# A minibinder on the strand and helix face of a Barstar family protein

The surface covered by the binder ran from a strand and its adjoining loops across to a neighbouring helix, with hydrophobic side chains in the middle and charged ones along the margins. It belonged to a Barstar family protein from Mesorhizobium, and the binder was a 67-residue minibinder.

Target sequence: MKLAKIEELLCSTQAPHVIQLLRADDEFVHRLEAAGHSVVHLDGASMRAPSQAFVCFGAAFRFPSSVANYAGFEDWMRDLSWLNTPGAGWVVLIRNARHLLGGERSQRDTLLSSLAAIGGDWAKPVSQGEWWGRPAIPFHTLLIG

Starting binder sequence: MKLTEDQKDMADAFVKVLVKKIKAGDDVERSDYIPIVAIDDPTEEEEELAEELYAYAERRLREALAQ

The two are predicted to dock like this:
């Protein structure tokens, strides 16, 4: 089976929403930005436990208030209305991914599942009554390193 | 080519996500959570690594679901 071309996947709302990627150089990132993605950079070495991941995501996505648990984290990540919605969608790029939650490895699957669920939620259009709706928007997380 | 322990650990985390969703009766696709290494213009070594990662994850998934 041929590997899917990553740039085409990132422009779609399709799963998988959390992906291991072997390589992402500056030219790759520039192509994503030129295509209209918002590329959000995070360092897995700075996120050794879930609380640190919530802080790092909060800084990167400029959360309106701090979060203490997955429910609050997911609520903000499904919202992002204080940011400009990217035309081609969101790409979260986590480098040093081998260190992600390295201090609490038993929590890795919970964080990955949370990020996948967020991507799946963004893939669904949201009806906000008769005034405001949000179309399906690509949201993918890339783990590198 | 042999996967490192770090590579296996991350792949196992992805497999665990998928196993939990399947066992909970959630409607999921295996491709949603099996590590997919997608690279434009991969080297021969990168292709081999991607194939090894996919093969490892598929084997672990099959083992977990056979219980």
């Amino acid at each position: 089976m041929k590997l899917a071309k990553i740039e085409e996947l990132l422009c779609s709302t399709q799963a998988p929403h959390v992906i291991q990627l072997l390589r992402a150089d500056d030219e790759f990132v520039h192509r994503l930005e030129a295509a209209g993605h918002s590329v959000v950079h995070l360092d897995g070495a700075s996120m050794r436990a879930p609380s640190q991941a919530f802080v790092c995501f909060g800084a990167a996505f400029r959360f309106p208030s701090s979060v203490a648990n997955y429910a609050g984290f997911e609520d903000w990540m499904r919202d992002l209305s204080w940011l400009n919605t990217p035309g081609a969608g969101w790409v979260v790029l986590i480098r040093n991914a081998r260190h992600l939650l390295g201090g609490e490895r038993s929590q890795r699957d919970t964080l990955l599942s949370s990020l996948a669920a967020i991507g799946g939620d963004w893939a669904k259009p949201v009806s906000q009554g008769e005034w405001w709706g949000r179309p399906a928007i690509p949201f993918h997380t890339l783990l590198i390193g | 080519m042999k996967l490192t322990e770090d590579q296996k650990d991350m792949a196992d985390a992805f497999v665990k996500v998928l196993v939990k969703k399947i066992k909970a009766g959630d409607d999921v696709e295996r491709s949603d959570y099996i590590p997919i290494v997608a690279i434009d213009d991969p080297t021969e070594e990168e292709e081999e690594l991607a194939e090894e990662l996919y093969a490892y994850a598929e084997r672990r998934l099959r083992e977990a679901l056979a219980q």

At the outset, the binder's first helix lay against target R105, R108, D109 and L112 and reached over to V18 and Q20 on the strand. A binder loop ran past target P16, Q20 and L22, and the second helix met target L22 and R23. All the structures described here, and every gain or loss, were computed rather than measured. Each mutant was made from the working design, the best binder up to that point, and was compared with it.

## The first helix and the loop

The first mutant, F14H, scored far below the starting design. Binder F14 had rested among target V18, Q20, L112 and L143, whereas the histidine mutant could not be placed with confidence. A smaller, polar ring probably suited this largely hydrophobic patch poorly.

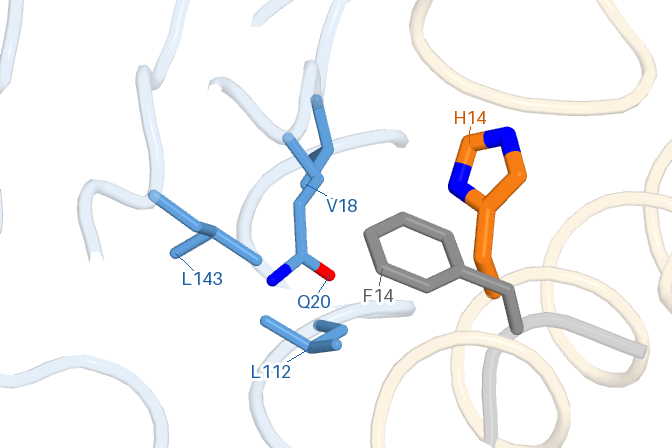
F14H is shown with target V18, Q20, L112 and L143, with the old side chain gray, the new one orange and target residues blue. Each close-up shows one of several predicted models, with close polar atoms joined by dashes; the text follows the consensus of the predictions, so the two can differ.

A13K+D40N was predicted to be strongly deleterious. Binder A13 had packed against target R108, while D40 only grazed target R23. A long, positive lysine facing an arginine was a plausible cause, but the mutant gave no reliable model and the two substitutions were not separated.

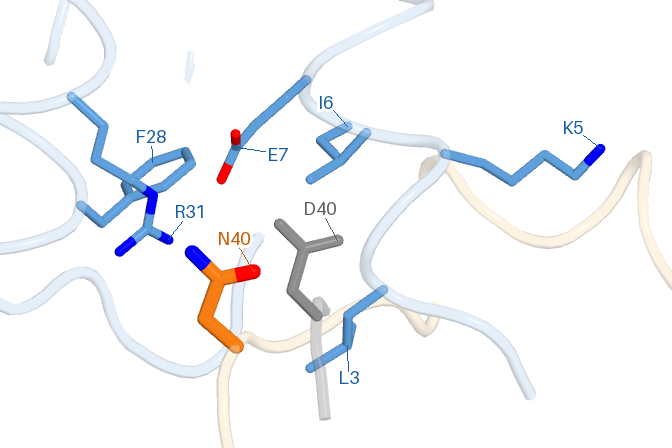
D40N is shown with target L3, K5, I6, E7, F28 and R31.

With I36V+I39V, computed binding went up, and this mutant became the working design. Binder I36 had leaned on target P16; V36 instead formed a backbone hydrogen bond with target Q20. Binder V39 kept the contact with target L22 and added R23. Shorter side chains may have let the loop settle against the strand, although neither valine could be credited alone.

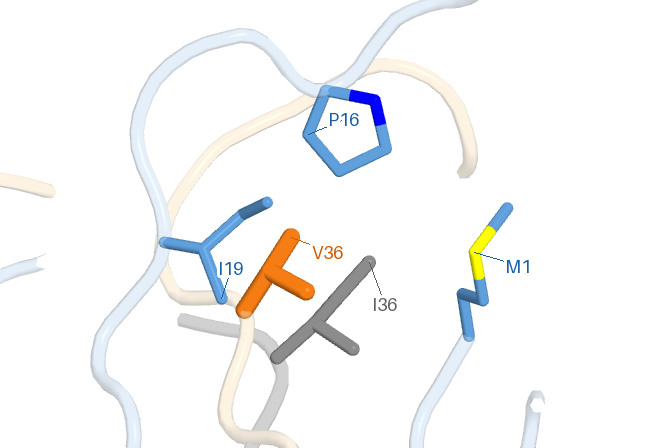
I36V is shown with target M1, P16 and I19.

## The helices and their salt bridges

F14I+E46Y was far inferior by the score. Binder I14 kept Q20 but lost target V18, L112 and L143. Binder Y46 still touched target R23, but without the glutamate's salt bridge or its contact with target L22. Binder M10 gained target Q20, while the bridge from binder D6 to target R105 disappeared. Either substitution could have accounted for the drop.

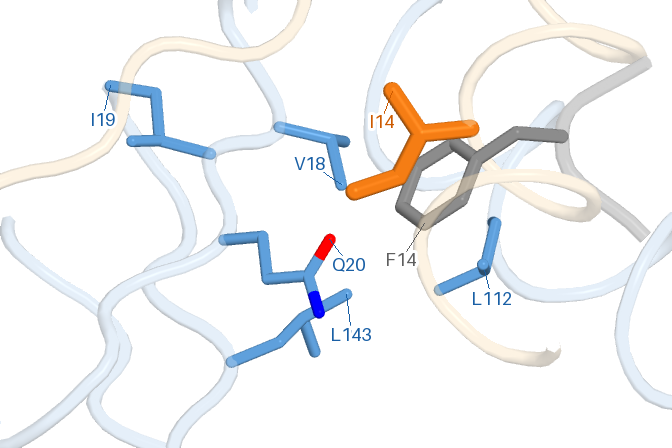
F14I is shown with target V18, I19, Q20, L112 and L143.

The modelled interaction became much weaker with K16Y. In the working design, binder K16 both packed against target D109 and formed a salt bridge with it. Tyrosine preserved only the packing, which suggested that the positive charge mattered. New contacts from binder D32 to target P16 and from binder P35 to target Q20 did not compensate.

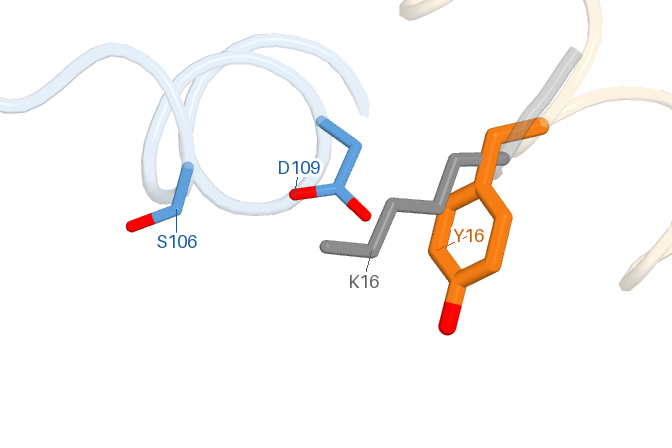
K16Y is shown with target S106 and D109.

D6S+K16E scored far below the working design. Binder D6 had touched target R98 and paired with target R105, and binder K16 had paired with target D109. The mutant's placement was uncertain, but removing one complementary charge and reversing another would be expected to disfavor binding. Their separate shares remained unknown.

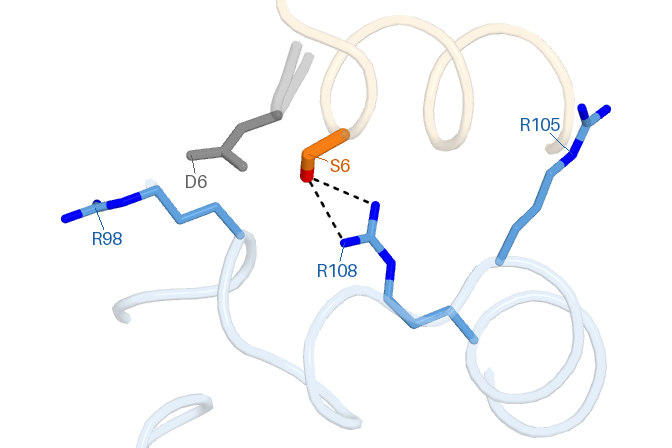
D6S is shown with target R98, R105 and R108.

## Around the strand and the facing helix

P35A was predicted to be deleterious. Proline and alanine alike only brushed target Q20. Elsewhere, binder I34 gained a contact with target I19, and binder D40 came close to the like charge of target E27. Because proline restricts the backbone, its contribution may have been to hold the loop in shape.

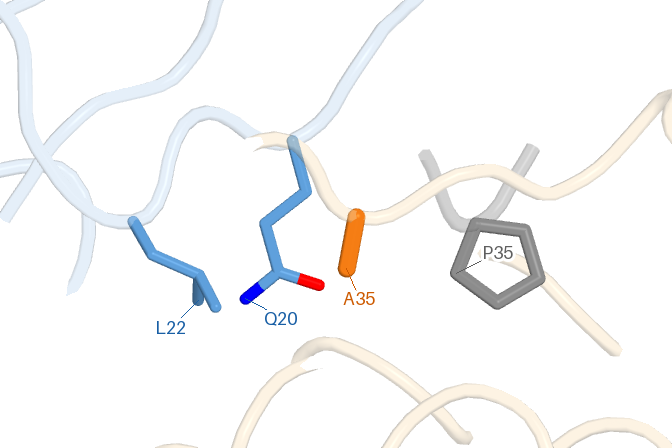
P35A is shown with target Q20 and L22, with the old binder laid onto the new pose.

Computed binding went down sharply with M10S. Binder M10 had packed against target R108. Serine instead made a hydrogen bond to target Q20, and binder D6 lost touch with target R98. The new polar contact was apparently a poor exchange for the nonpolar bulk of methionine.

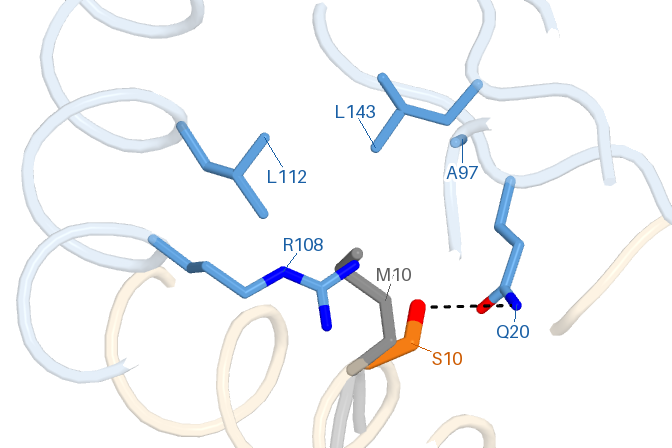
M10S is shown with target Q20, A97, R108, L112 and L143.

A50Y, in the second helix, was inferior by the score. Binder A50 had no consistent contact with the target, and the tyrosine only skimmed target L22, while binder P35 settled against target Q20. These small changes did not explain the loss.

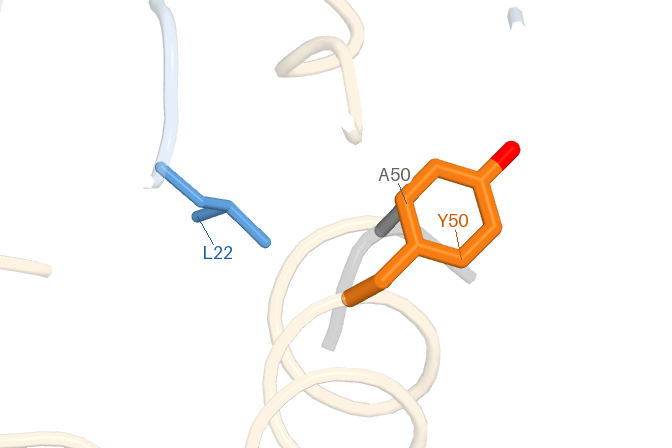
A50Y is shown with target L22.

A13H made the modelled interaction much weaker. In place of alanine's contact with target R108, histidine packed against target D109 and L112 and hydrogen-bonded to D109. Binder M10 gained target L143, but binder F14 lost L112, and binder K16 and V17 lost their packing on D109. The larger side chain seemed to displace its neighbours, a reading also consistent with the earlier mutant containing A13K.

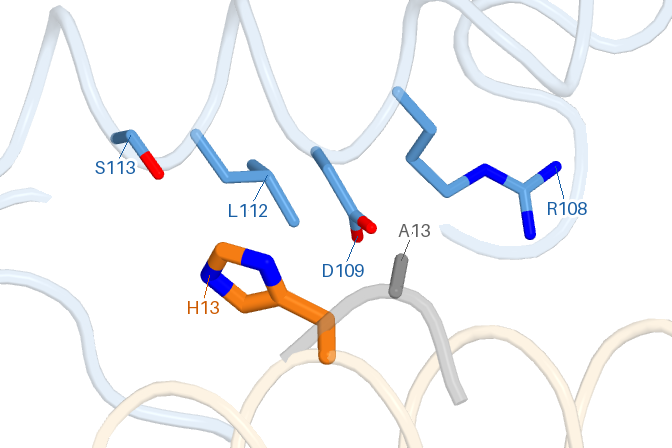
A13H is shown with target R108, D109, L112 and S113.

## The loop and its flanking helices

P42G was predicted to be strongly deleterious. Binder residue 42 had only a marginal contact with target R23 in either form, but binder V39 lost its packing on that arginine. Glycine may have loosened the end of the loop, since it permits many backbone conformations that proline excludes.

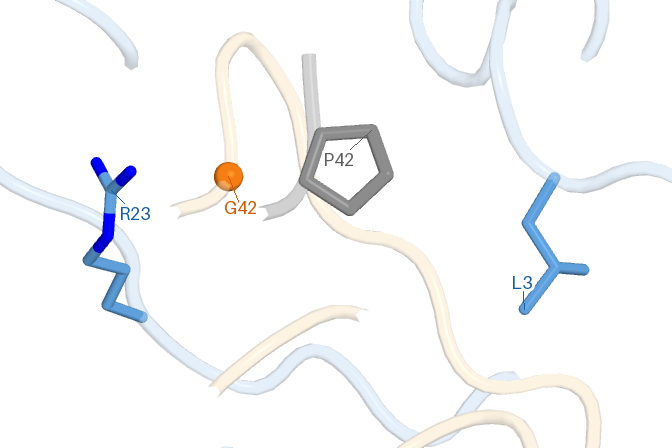
P42G is shown with target L3 and R23.

F14I+V39D scored below the working design. Once again, binder I14 retained only target Q20 from the phenylalanine's patch. Binder D39 gained a salt bridge with target R23 but sat near the like charge of target D25, and binder positions 37 and 39 both lost target L22. The pairing obscured individual effects, though the repeated loss of packing suggested that isoleucine lacked the reach of the phenyl ring.

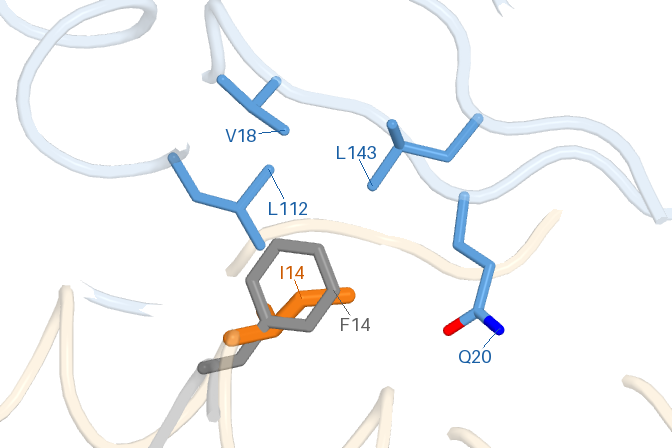
F14I is shown with target V18, Q20, L112 and L143.

For D6E+A38K, computed binding fell steeply. Binder D6 had engaged target R98 and R105, and the backbone of binder A38 had hydrogen-bonded to target Q20 and L22. No dependable arrangement emerged for the mutant. Glutamate conserved the charge, so a bulky lysine beside the strand was the more obvious suspect, but the longer acid could not be excluded.

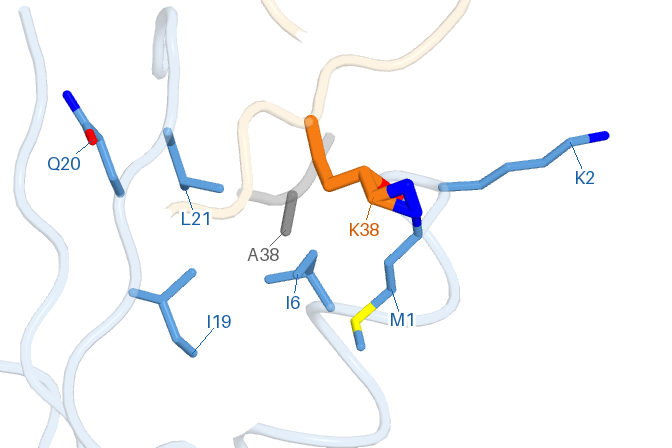
A38K is shown with target M1, K2, I6, I19, Q20 and L21.

S31D was predicted to be beneficial and was carried into the working design. Neither serine nor aspartate made a persistent contact with the target, so direct recognition did not explain the gain. The loop did lie differently afterwards: binder A38 now hydrogen-bonded through its backbone to target R23 and packed against target L21, A24 and F28. An indirect effect on loop conformation was therefore possible.

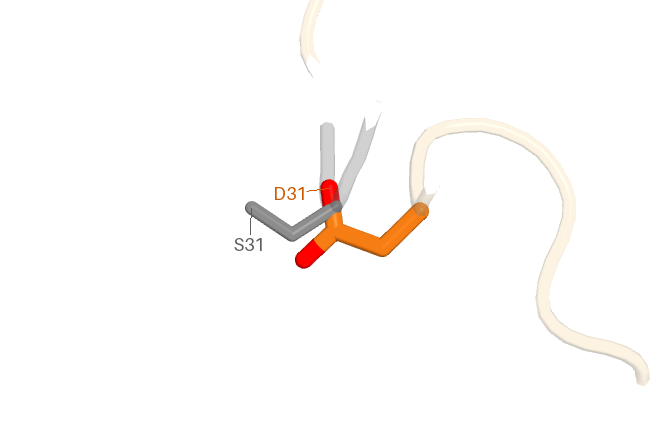
S31D is shown with the old binder laid onto the new pose and no target residue close enough to be drawn.

Against this updated working design, V17L+A38M was far inferior by the score. Binder L17 kept target L112 and S113 but lost D109. Binder M38 traded all of alanine's contacts for one with target I6. The binder shifted on the surface, with its P35 leaving target L22 and its V36 leaving target I6 and L21. Crowding was a reasonable explanation, as with A38K, although either enlarged side chain could have been responsible.

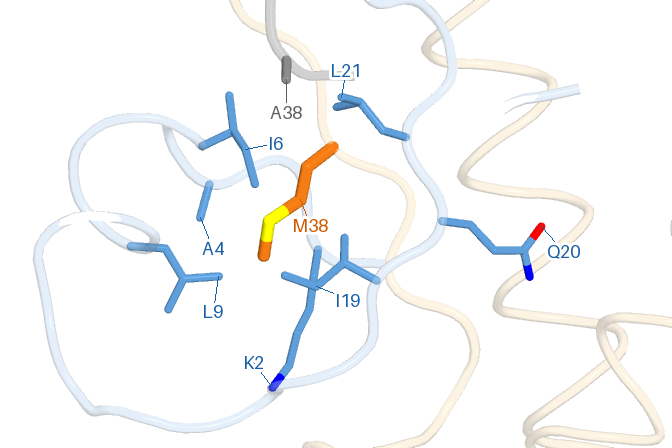
A38M is shown with target I6, I19, Q20 and L21 among others, with the old binder laid onto the new pose.

With K21W+L49T, the modelled interaction weakened greatly. Binder K21 had no regular partner on the target, whereas binder L49 had packed against target L22. The mutant's position was unresolved. Threonine may have given up hydrophobic contact and helix stability, but the added tryptophan could also have contributed.

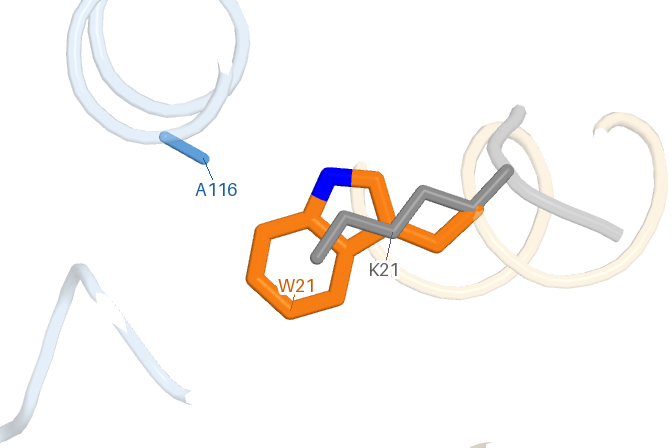
K21W is shown with target A116, with the mutant laid onto the earlier design's pose.

## What this surface asked of a binder

The best design overall carried S31D+I36V+I39V. It scored far above the starting binder, and its interface was predicted with confidence.

Final binder sequence: MKLTEDQKDMADAFVKVLVKKIKAGDDVERDDYIPVVAVDDPTEEEEELAEELYAYAERRLREALAQ

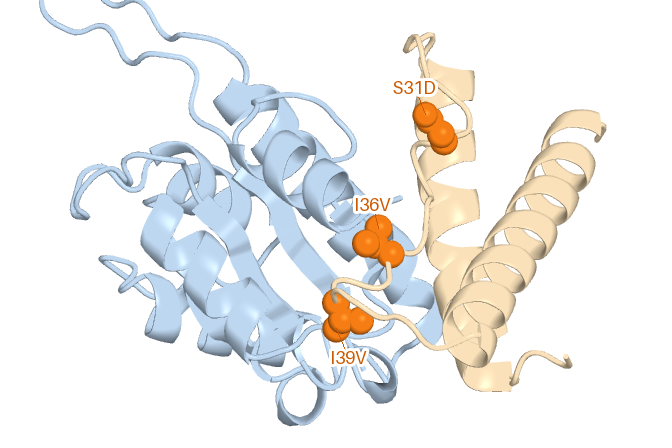
The whole final complex is shown with the target pale blue, the binder pale orange and the side chains that differ from the start as orange spheres.

On the first helix, the predictions favored a hydrophobic centre: phenylalanine at 14 over target V18, I19, Q20, L112 and L143, methionine at 10 against target A97 and R108, and a small alanine at 13. Binder V17 completed this face. Complementary charges bordered it, with binder D6 and D9 facing target R105 and binder K16 and K20 facing target D109. Of these charges, only K16 was tested alone.

Along the strand, the predictions favored a loop with compact side chains. Binder V36 made backbone hydrogen bonds with target Q20 and L22, A38 did so with target R23, and V39 packed against target R23, A24 and D25. Prolines at 35 and 42 and aspartate at 31 were preferred, perhaps for their effects on shape. On the second helix, binder L49 and L53 covered target L22, while E46 paired with target R23.

The predictions argued against polar replacements at binder positions 10 and 14, loss of the positive charge at 16, greater loop flexibility, and added bulk at 13, 50 and, less certainly, 38. They did not favor a new hydrogen bond or salt bridge where it came at the expense of existing packing.